# Minibinder variants against RAS protein activator like-3

The target is the Ras-GAP domain of human RAS protein activator like-3.

Target sequence: GRAQALVTDLGTAELARCGGREALLFRENTLATKAIDEYMKLVAQDYLQETLGQVVRRLCASTEDCEVDPSKCPASELPEHQARLRNSCEEVFETIIHSYDWFPAELGIVFSSWREACKERGSEVLGPRLVCASLFLRLLCPAILAPSLFGLAPDHPAPGPARTLTLIAKVIQNLANRAPFGEKEAYMGFMNSFLEEHGPAMQCFLDQV

Starting minibinder: MKVVFMGQYYDGENYVLSEFWHDEDSDKYWVEIFYMDEEGSSEIENLTKEEFLEKMKKYGLSL

Predicted starting complex, target first:
């Protein structure tokens, strides 16, 4: 409807405003990006519940420590924590890539329109990046790390679960962006094999939505 | 080493995550700030105990 057309136009206008500085588009908080984010949250409420609700609420209730930064936990605990984090990331990954059957049609239409607009501007690679940023950076990953803001939990998680959810969100974000963990987050390097293993399936999912 | 995660605040308006840390052995307090963007940029803000607690209070976090 009109909301879909407005969100499509806002995405196109934001591309024009940024020119050749696509990285600024994904970082900047503008009226356009705020409107897009609110529309996505509105149309994706059921999608978020069906895809993330159960796993996120279980993780919020968990007392298991998943700290993997060696500067923040004893070395003897790291292997067990790393295994826990990997398993949780596997579960979240699986529920996301198998969510196509209930993906909101409204978002599919907007994303298709953005891909077409980018092709027409000669920026074919930009469409998929815009879709990925909107879906993962602005919806799914925030819903994982701050679930009360997206209706997935009644309250902010306690510090332990909150830290675990943040680590999961970082893994999912890097997976979606095809960005291995580097020097800035060296303690996450053990998850680079996870990113390599699951990268193709994540990209396949992103192509479908 | 006794590093404690004191909480976090996600600013959904600006897509910025702040993680609040305390090292009980050295009595140091700091905030790790993550810009939730494609590059995943981050900063560290070292604070006095008083500044740290005041910032936590601003965000509705409790000890």
């Amino acid at each position: 409807g009109r909301a879909q057309a407005l969100v499509t136009d806002l995405g196109t206008a934001e591309l024009a405003r940024c020119g050749g500085r696509e990285a600024l588009l994904f970082r900047e908080n503008t009226l356009a990006t705020k409107a897009i984010d609110e529309y996505m949250k509105l149309v994706a409420q059921d999608y978020l519940q069906e895809t993330l609700g159960q796993v996120v609420r279980r993780l919020c209730a968990s007392t298991e420590d998943c700290e993997v930064d060696p500067s923040k936990c004893p070395a003897s605990e790291l292997p067990e924590h790393q295994a826990r984090l990997r398993n949780s990331c596997e579960e979240v990954f699986e529920t996301i890539i198998h969510s196509y059957d209930w993906f909101p049609a409204e978002l599919g239409i907007v994303f298709s329109s953005w891909r077409e607009a980018c092709k027409e501007r000669g920026s074919e690679v930009l469409g998929p990046r815009l879709v990925c940023a909107s879906l993962f950076l602005r919806l799914l990953c925030p819903a994982i790390l701050a679930p009360s803001l997206f209706g997935l939990a009644p309250d902010h998680p306690a510090p332990g679960p909150a830290r675990t959810l943040t680590l999961i969100a970082k893994v999912i974000q890097n997976l979606a962006n095809r960005a291995p963990f580097g020097e800035k987050e060296a303690y996450m390097g053990f998850m680079n094999s996870f990113l390599e293993e699951h990268g193709p399936a994540m990209q396949c999912f992103l192509d479908q939505v | 080493m006794k590093v404690v995660f004191m909480g976090q605040y996600y600013d959904g308006e600006n897509y910025v995550l702040s993680e609040f840390w305390h090292d009980e052995d050295s009595d140091k307090y700091w905030v790790e700030i993550f810009y939730m963007d494609e590059e995943g940029s981050s900063e560290i803000e070292n604070l006095t105990k008083e500044e740290f607690l005041e910032k936590m209070k601003k965000y509705g976090l409790s000890l």

All structures and outcomes are computed rather than measured, with each effect judged by comparing predicted interfaces.

## Strand 2 and the acidic loop

Trial 1 mutates E to L at position 19, where the starting binder's strand 2 forms a salt bridge with target R163. The variant ranks lower. The binder adopts a different pose, with L19 against target L145 and A146, suggesting that the charge pair helps set its orientation.

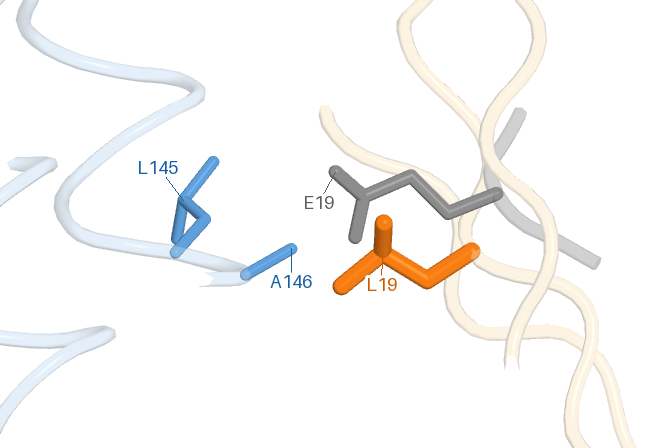
E to L at position 19 near target L145 and A146, with the old binder overlaid on the new pose, the old side chain gray, the new one orange and target residues blue. Here and below, any dashes link polar atoms that lie close in one sampled model; the text goes by what most predictions agree on, which may be fewer bonds.

Trial 2 changes L to N at position 17, a strand 2 residue resting against target T166. This is predicted to be severely damaging. The binder has no reliable placement, so the loss of a needed nonpolar contact is only a possible explanation.

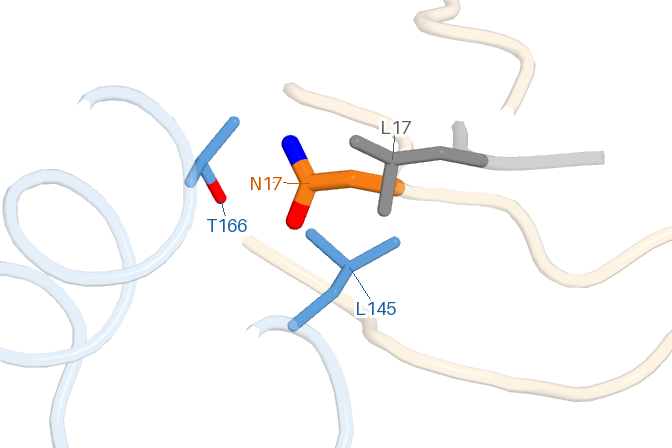
L to N at position 17, with target L145 and T166.

Trial 3 returns to the salt bridge with target R163, mutating E to Q at position 19. The change is predicted to diminish binding. The pose again differs, and Q19 hydrogen bonds to the backbone of target L145. Glutamine has roughly the shape of glutamate but, like leucine, is neutral, so the charge probably matters.

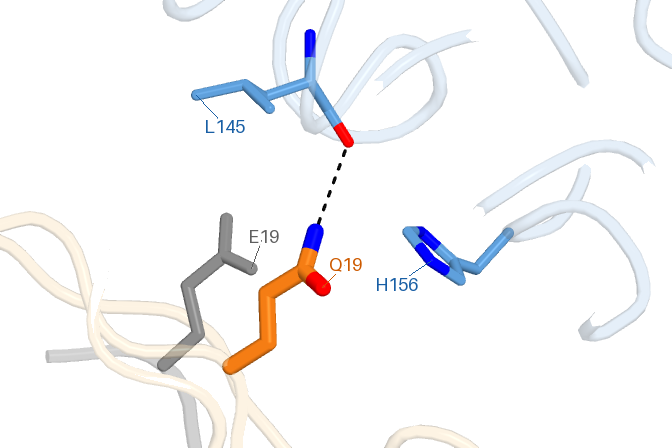
E to Q at position 19, overlaid in the new pose near target L145 and H156.

Trial 4 makes E to D at position 38, shortening an acidic loop residue that pairs with target R129. The design ranks far lower, and no dependable pose emerges. Since the charge is retained, reduced reach is a plausible cause.

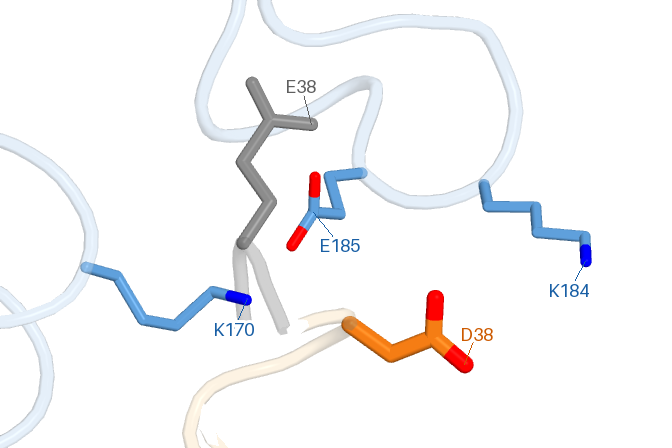
E to D at position 38, overlaid in the new pose near target K170, K184 and E185.

## The N-terminal segment and the loops

In trial 5, V to Q at position 3 replaces a strand 1 residue lying against target K72. Predicted binding is sharply diminished, and the binder's placement becomes uncertain. Valine favors strands and may suit the hydrocarbon portion of the lysine better than a polar amide does.

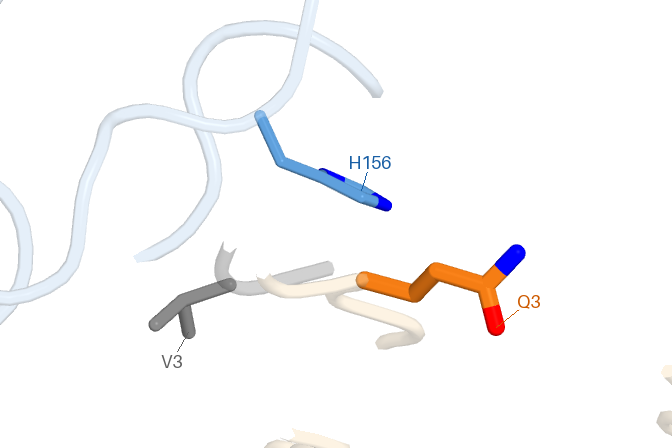
V to Q at position 3, overlaid in the new pose near target H156.

Trial 6 mutates Y to W at position 10, whose ring covers target P142, L145 and A146. This variant ranks far below the start. There is no trustworthy pose to inspect, but the larger ring may fit this hydrophobic patch poorly.

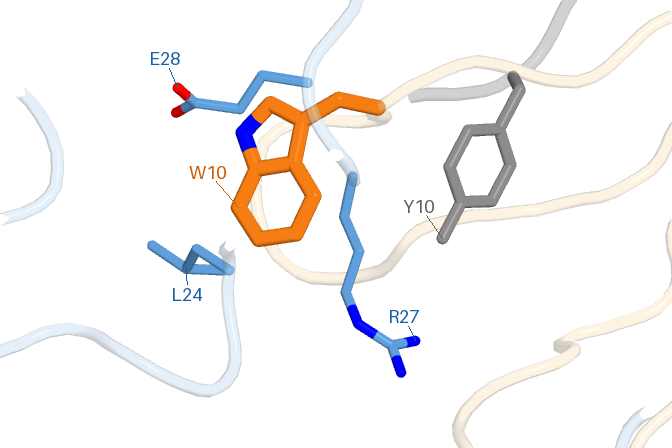
Y to W at position 10, overlaid in the new pose near target L24, R27 and E28.

Trial 7 introduces M to V at position 36, a loop residue that only grazes target L145 and Q173. The mutation is predicted to be highly damaging and leaves the pose unresolved. Such light contacts do not explain so large an effect.

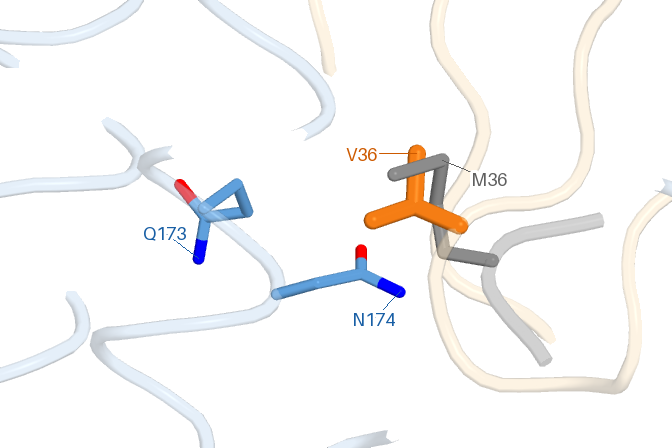
M to V at position 36, overlaid in the new pose near target Q173 and N174.

Trial 8 changes D to N at position 37 of the binder. The aspartate forms a salt bridge with target R27, while its backbone hydrogen bonds to target Q173. The result ranks much lower, with no convincing placement. Neutralizing the side chain probably costs the loop its attraction to that arginine at this position.

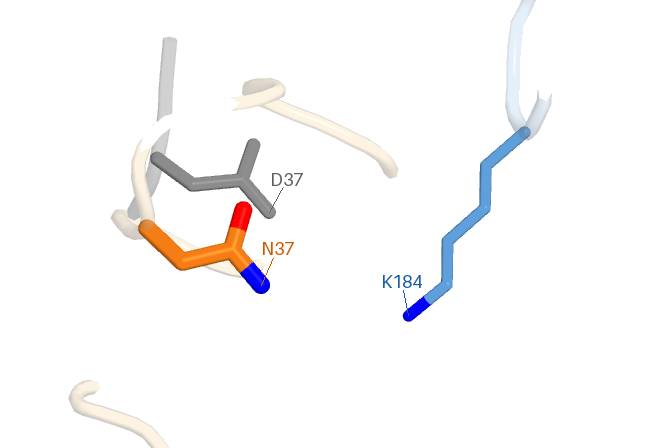
D to N at binder position 37, overlaid in the new pose near target K184.

Trial 9 tests M to Q at position 1, where the binder leans on target S71 and K72. It is predicted to diminish binding greatly. A nonpolar side chain may help seat this end of the chain, though the new pose is too uncertain to show it.

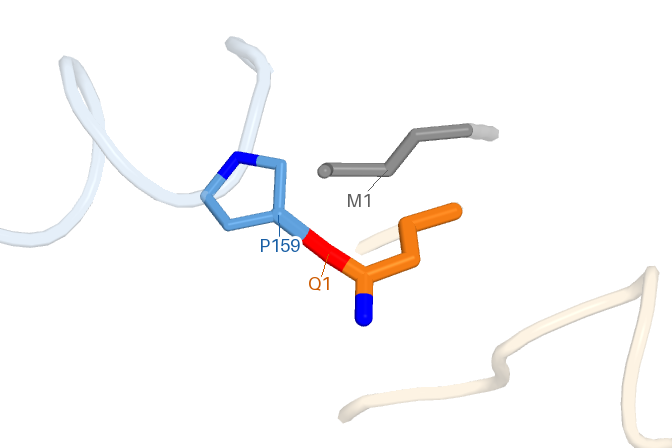
M to Q at position 1, overlaid in the new pose near target P159.

Trial 10 revisits the valine beside target K72 with V to N at position 3. The variant ranks lower, leaving the start as the best design so far. N3 still touches that lysine and hydrogen bonds to the backbone of target S71, while binder Q8 loses its bond to the backbone of target L145. Both amides fare worse than valine, which suggests a preference for a compact nonpolar residue.

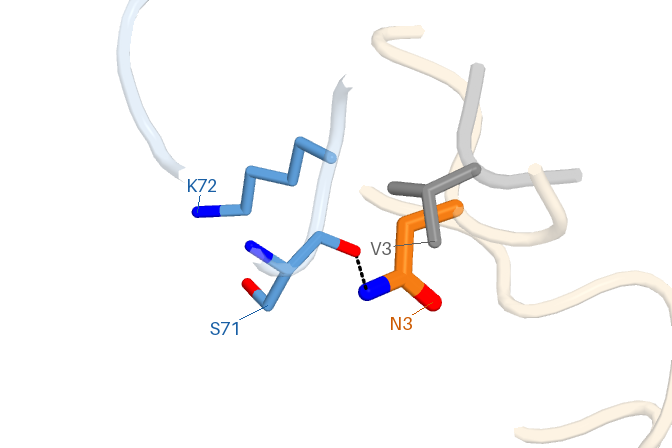
V to N at position 3, with target S71 and K72.

## Strands 2, 3 and 4

Trial 11 mutates Y to H at position 15 on strand 2. The tyrosine hydrogen bonds to target D37 and R138 and also lies against that arginine. The mutation is predicted to boost binding and is carried forward in the best design so far. H15 keeps the same interactions. Elsewhere, binder M36 meets target P142, and binder Q8 trades contacts with target A162 and T166 for contacts with target H156. The smaller ring may preserve the polar interactions while letting the binder settle more comfortably.

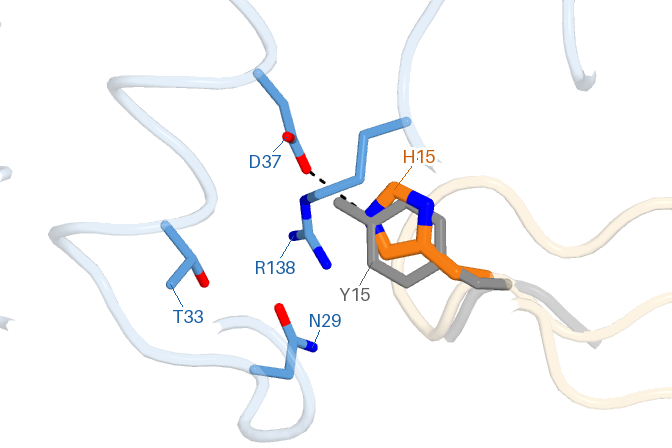
Y to H at position 15, with target N29, T33, D37 and R138.

Trial 12 adds F to L at position 34, where strand 3 presses against target K170. It ranks far lower than the best design so far. L34 still reaches the lysine, but binder F5 loses contact with target R163 and binder Q8 rearranges its hydrogen bonds. A broad aromatic face probably supports the sheet against the lysine better than leucine can.

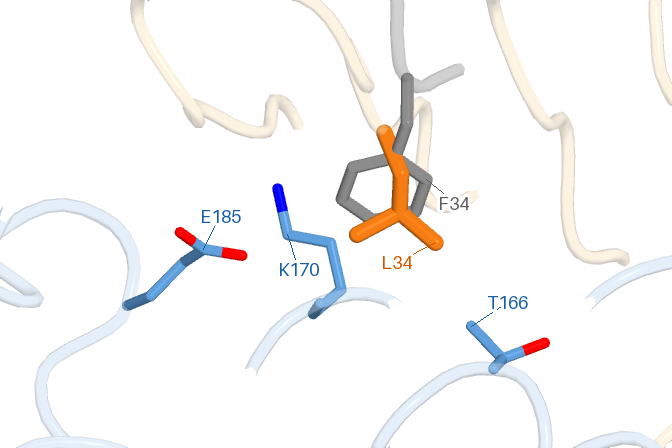
F to L at position 34, with target T166, K170 and E185.

Trial 13 makes S to Q at position 42, a strand 4 residue that just brushes target K184. The change is predicted to be tolerated, ranking about the same, and is not kept. Q42 makes only faint contact with target K184 and E185, consistent with a peripheral position.

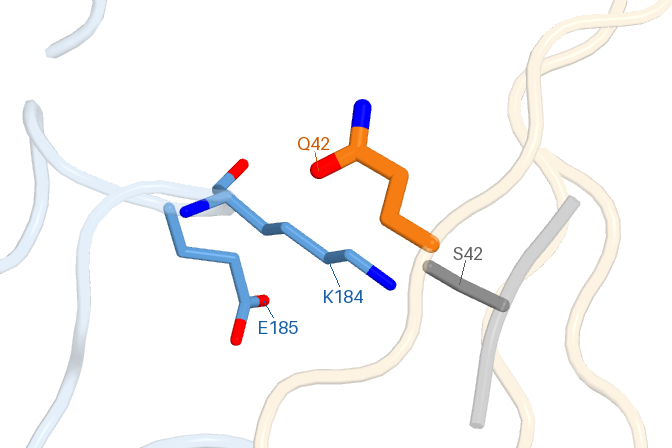
S to Q at position 42, with target K184 and E185.

## The loop facing target R129

In trial 14, E to Y at position 38 replaces the salt bridge partner of target R129. The ranking is essentially unchanged, and glutamate stays. Y38 hydrogen bonds to the backbone of target R129 and lies against target R129, A133 and L137. This packing appears to compensate for the missing charge pair.

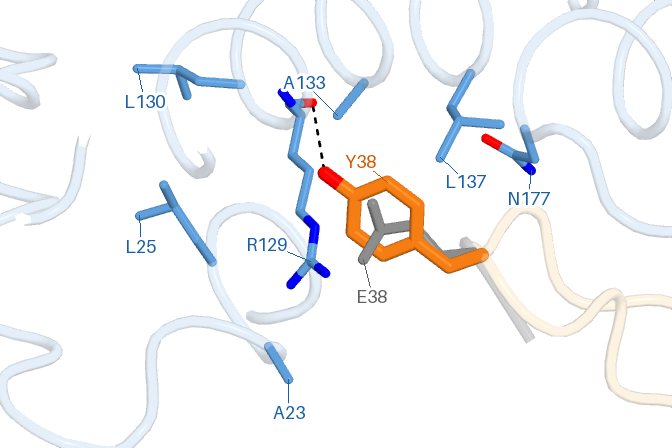
E to Y at position 38, with target residues including R129, A133 and L137.

Trial 15 repeats E to D at position 38, shortening the partner of target R129 in a binder that now carries H15. The mutation is predicted to be damaging, even though D38 forms salt bridges with both target R27 and R129. Taken with the tyrosine result, this suggests that reach matters more here than charge alone.

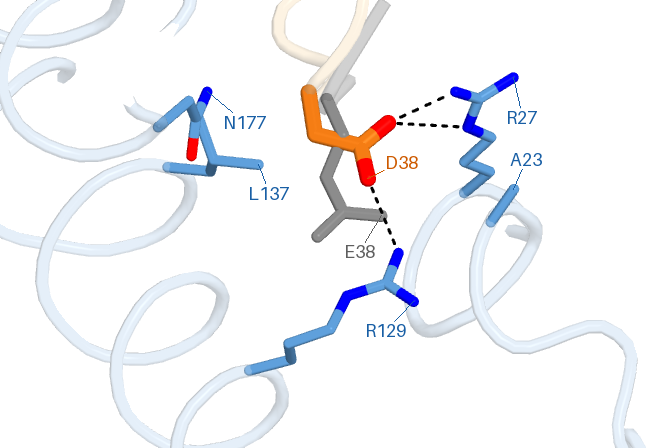
E to D at position 38, with target A23, R27, R129, L137 and N177.

## Strands 1 and 2

Trial 16 repeats L to N at position 17, where leucine now touches target L145 and T166. The variant ranks slightly higher and becomes the best design so far. N17 keeps only the contact with target L145, while binder E19 gains packing against target R163 and T166. The same mutation is severely damaging in trial 2, and the two parent designs differ only at position 15. Its small benefit therefore seems to depend on H15, perhaps through how strand 2 sits.

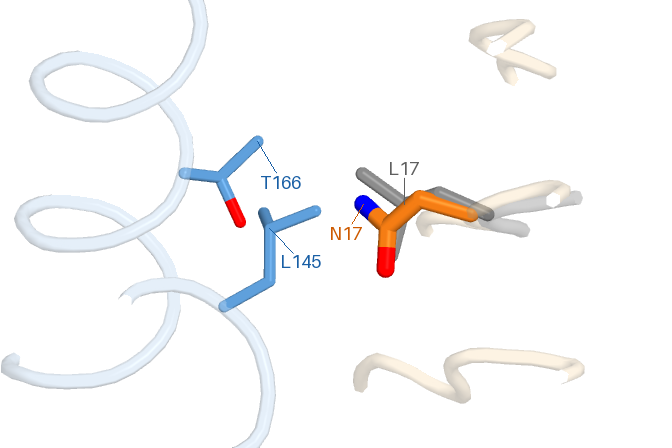
L to N at position 17, with target L145 and T166.

Trial 17 mutates F to I at position 5, whose ring contacts target P159, A162 and R163. The change is predicted to be slightly advantageous and joins H15 and N17. I5 retains target P159 and R163, binder Q8 picks up target A162, and the backbone of binder G40 bonds to target K184. A backbone bond from binder Y35 to target Q173 is lost. The smaller, strand-favoring isoleucine may fit a little more easily against this helix.

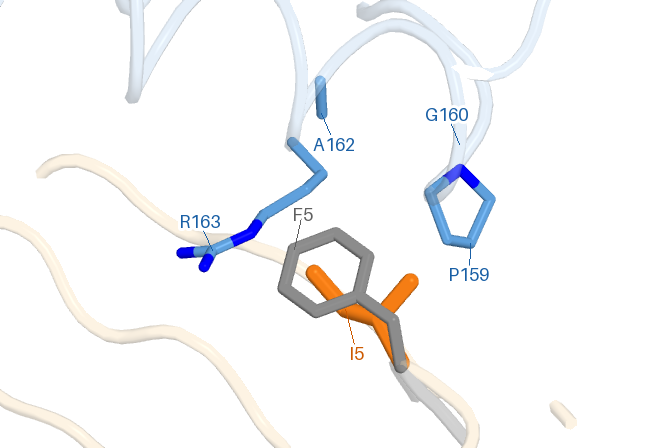
F to I at position 5, with target P159, G160, A162 and R163.

Trial 18 changes Q to Y at position 8, where glutamine hydrogen bonds to target H156 through its backbone and side chain and touches target A162. The design ranks far lower, and the mutation is dropped. The pose shifts, placing Y8 against target L145, A146 and L149, while binder V3 loses target K72 and binder I5 loses target P159 and R163. The bulky ring seems to gain hydrophobic contact at the expense of other strand 1 positions.

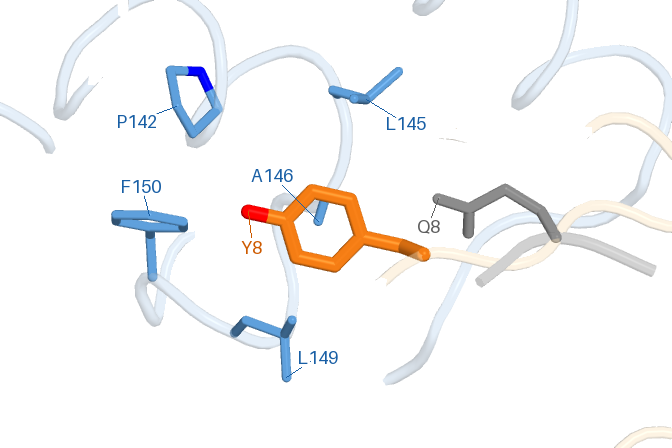
Q to Y at position 8, overlaid in the new pose near target P142, L145, A146, L149 and F150.

## The whole interface

The best design overall comes from trial 17 and ranks far higher than the start, with a confidently predicted interface. It combines Y to H at position 15, L to N at position 17 and F to I at position 5.

Final sequence: MKVVIMGQYYDGENHVNSEFWHDEDSDKYWVEIFYMDEEGSSEIENLTKEEFLEKMKKYGLSL

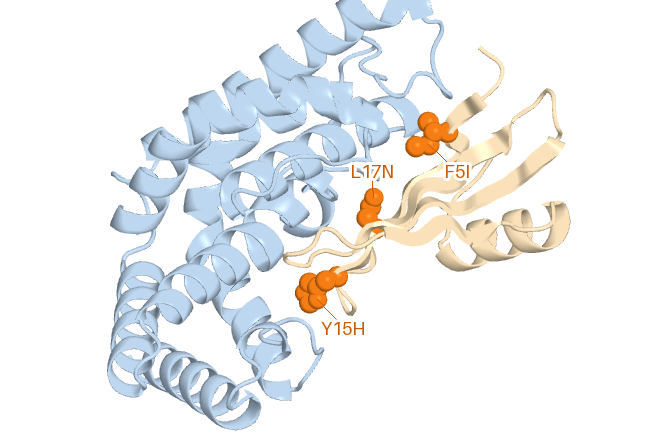
The final complex, with the target pale blue, the binder pale orange and side chains that differ from the start as orange spheres.

Near the binder's N terminus, the predictions favor nonpolar residues: M1 and V3 against target K72, and isoleucine, narrowly over phenylalanine, at position 5 against target P159 and R163. Binder Q8 supplies hydrogen bonds to target H156, while binder Y10 and M36 cover the hydrophobic patch around target P142 and L145.

On strand 2, they favor histidine at position 15 beside target D37 and R138, asparagine at 17 only alongside that histidine, and a negative charge at 19 for target R163. Beyond it, they favor an aromatic ring at 34 against target K170, aspartate at 37, and a long side chain, glutamate or tyrosine, at 38 near target R129. Position 42 accepts serine or glutamine.

The predictions argue against amides at binder positions 1 and 3, bulkier residues at 8 and 10, neutral ones at 19 and 37, and smaller ones at 34, 36 and 38.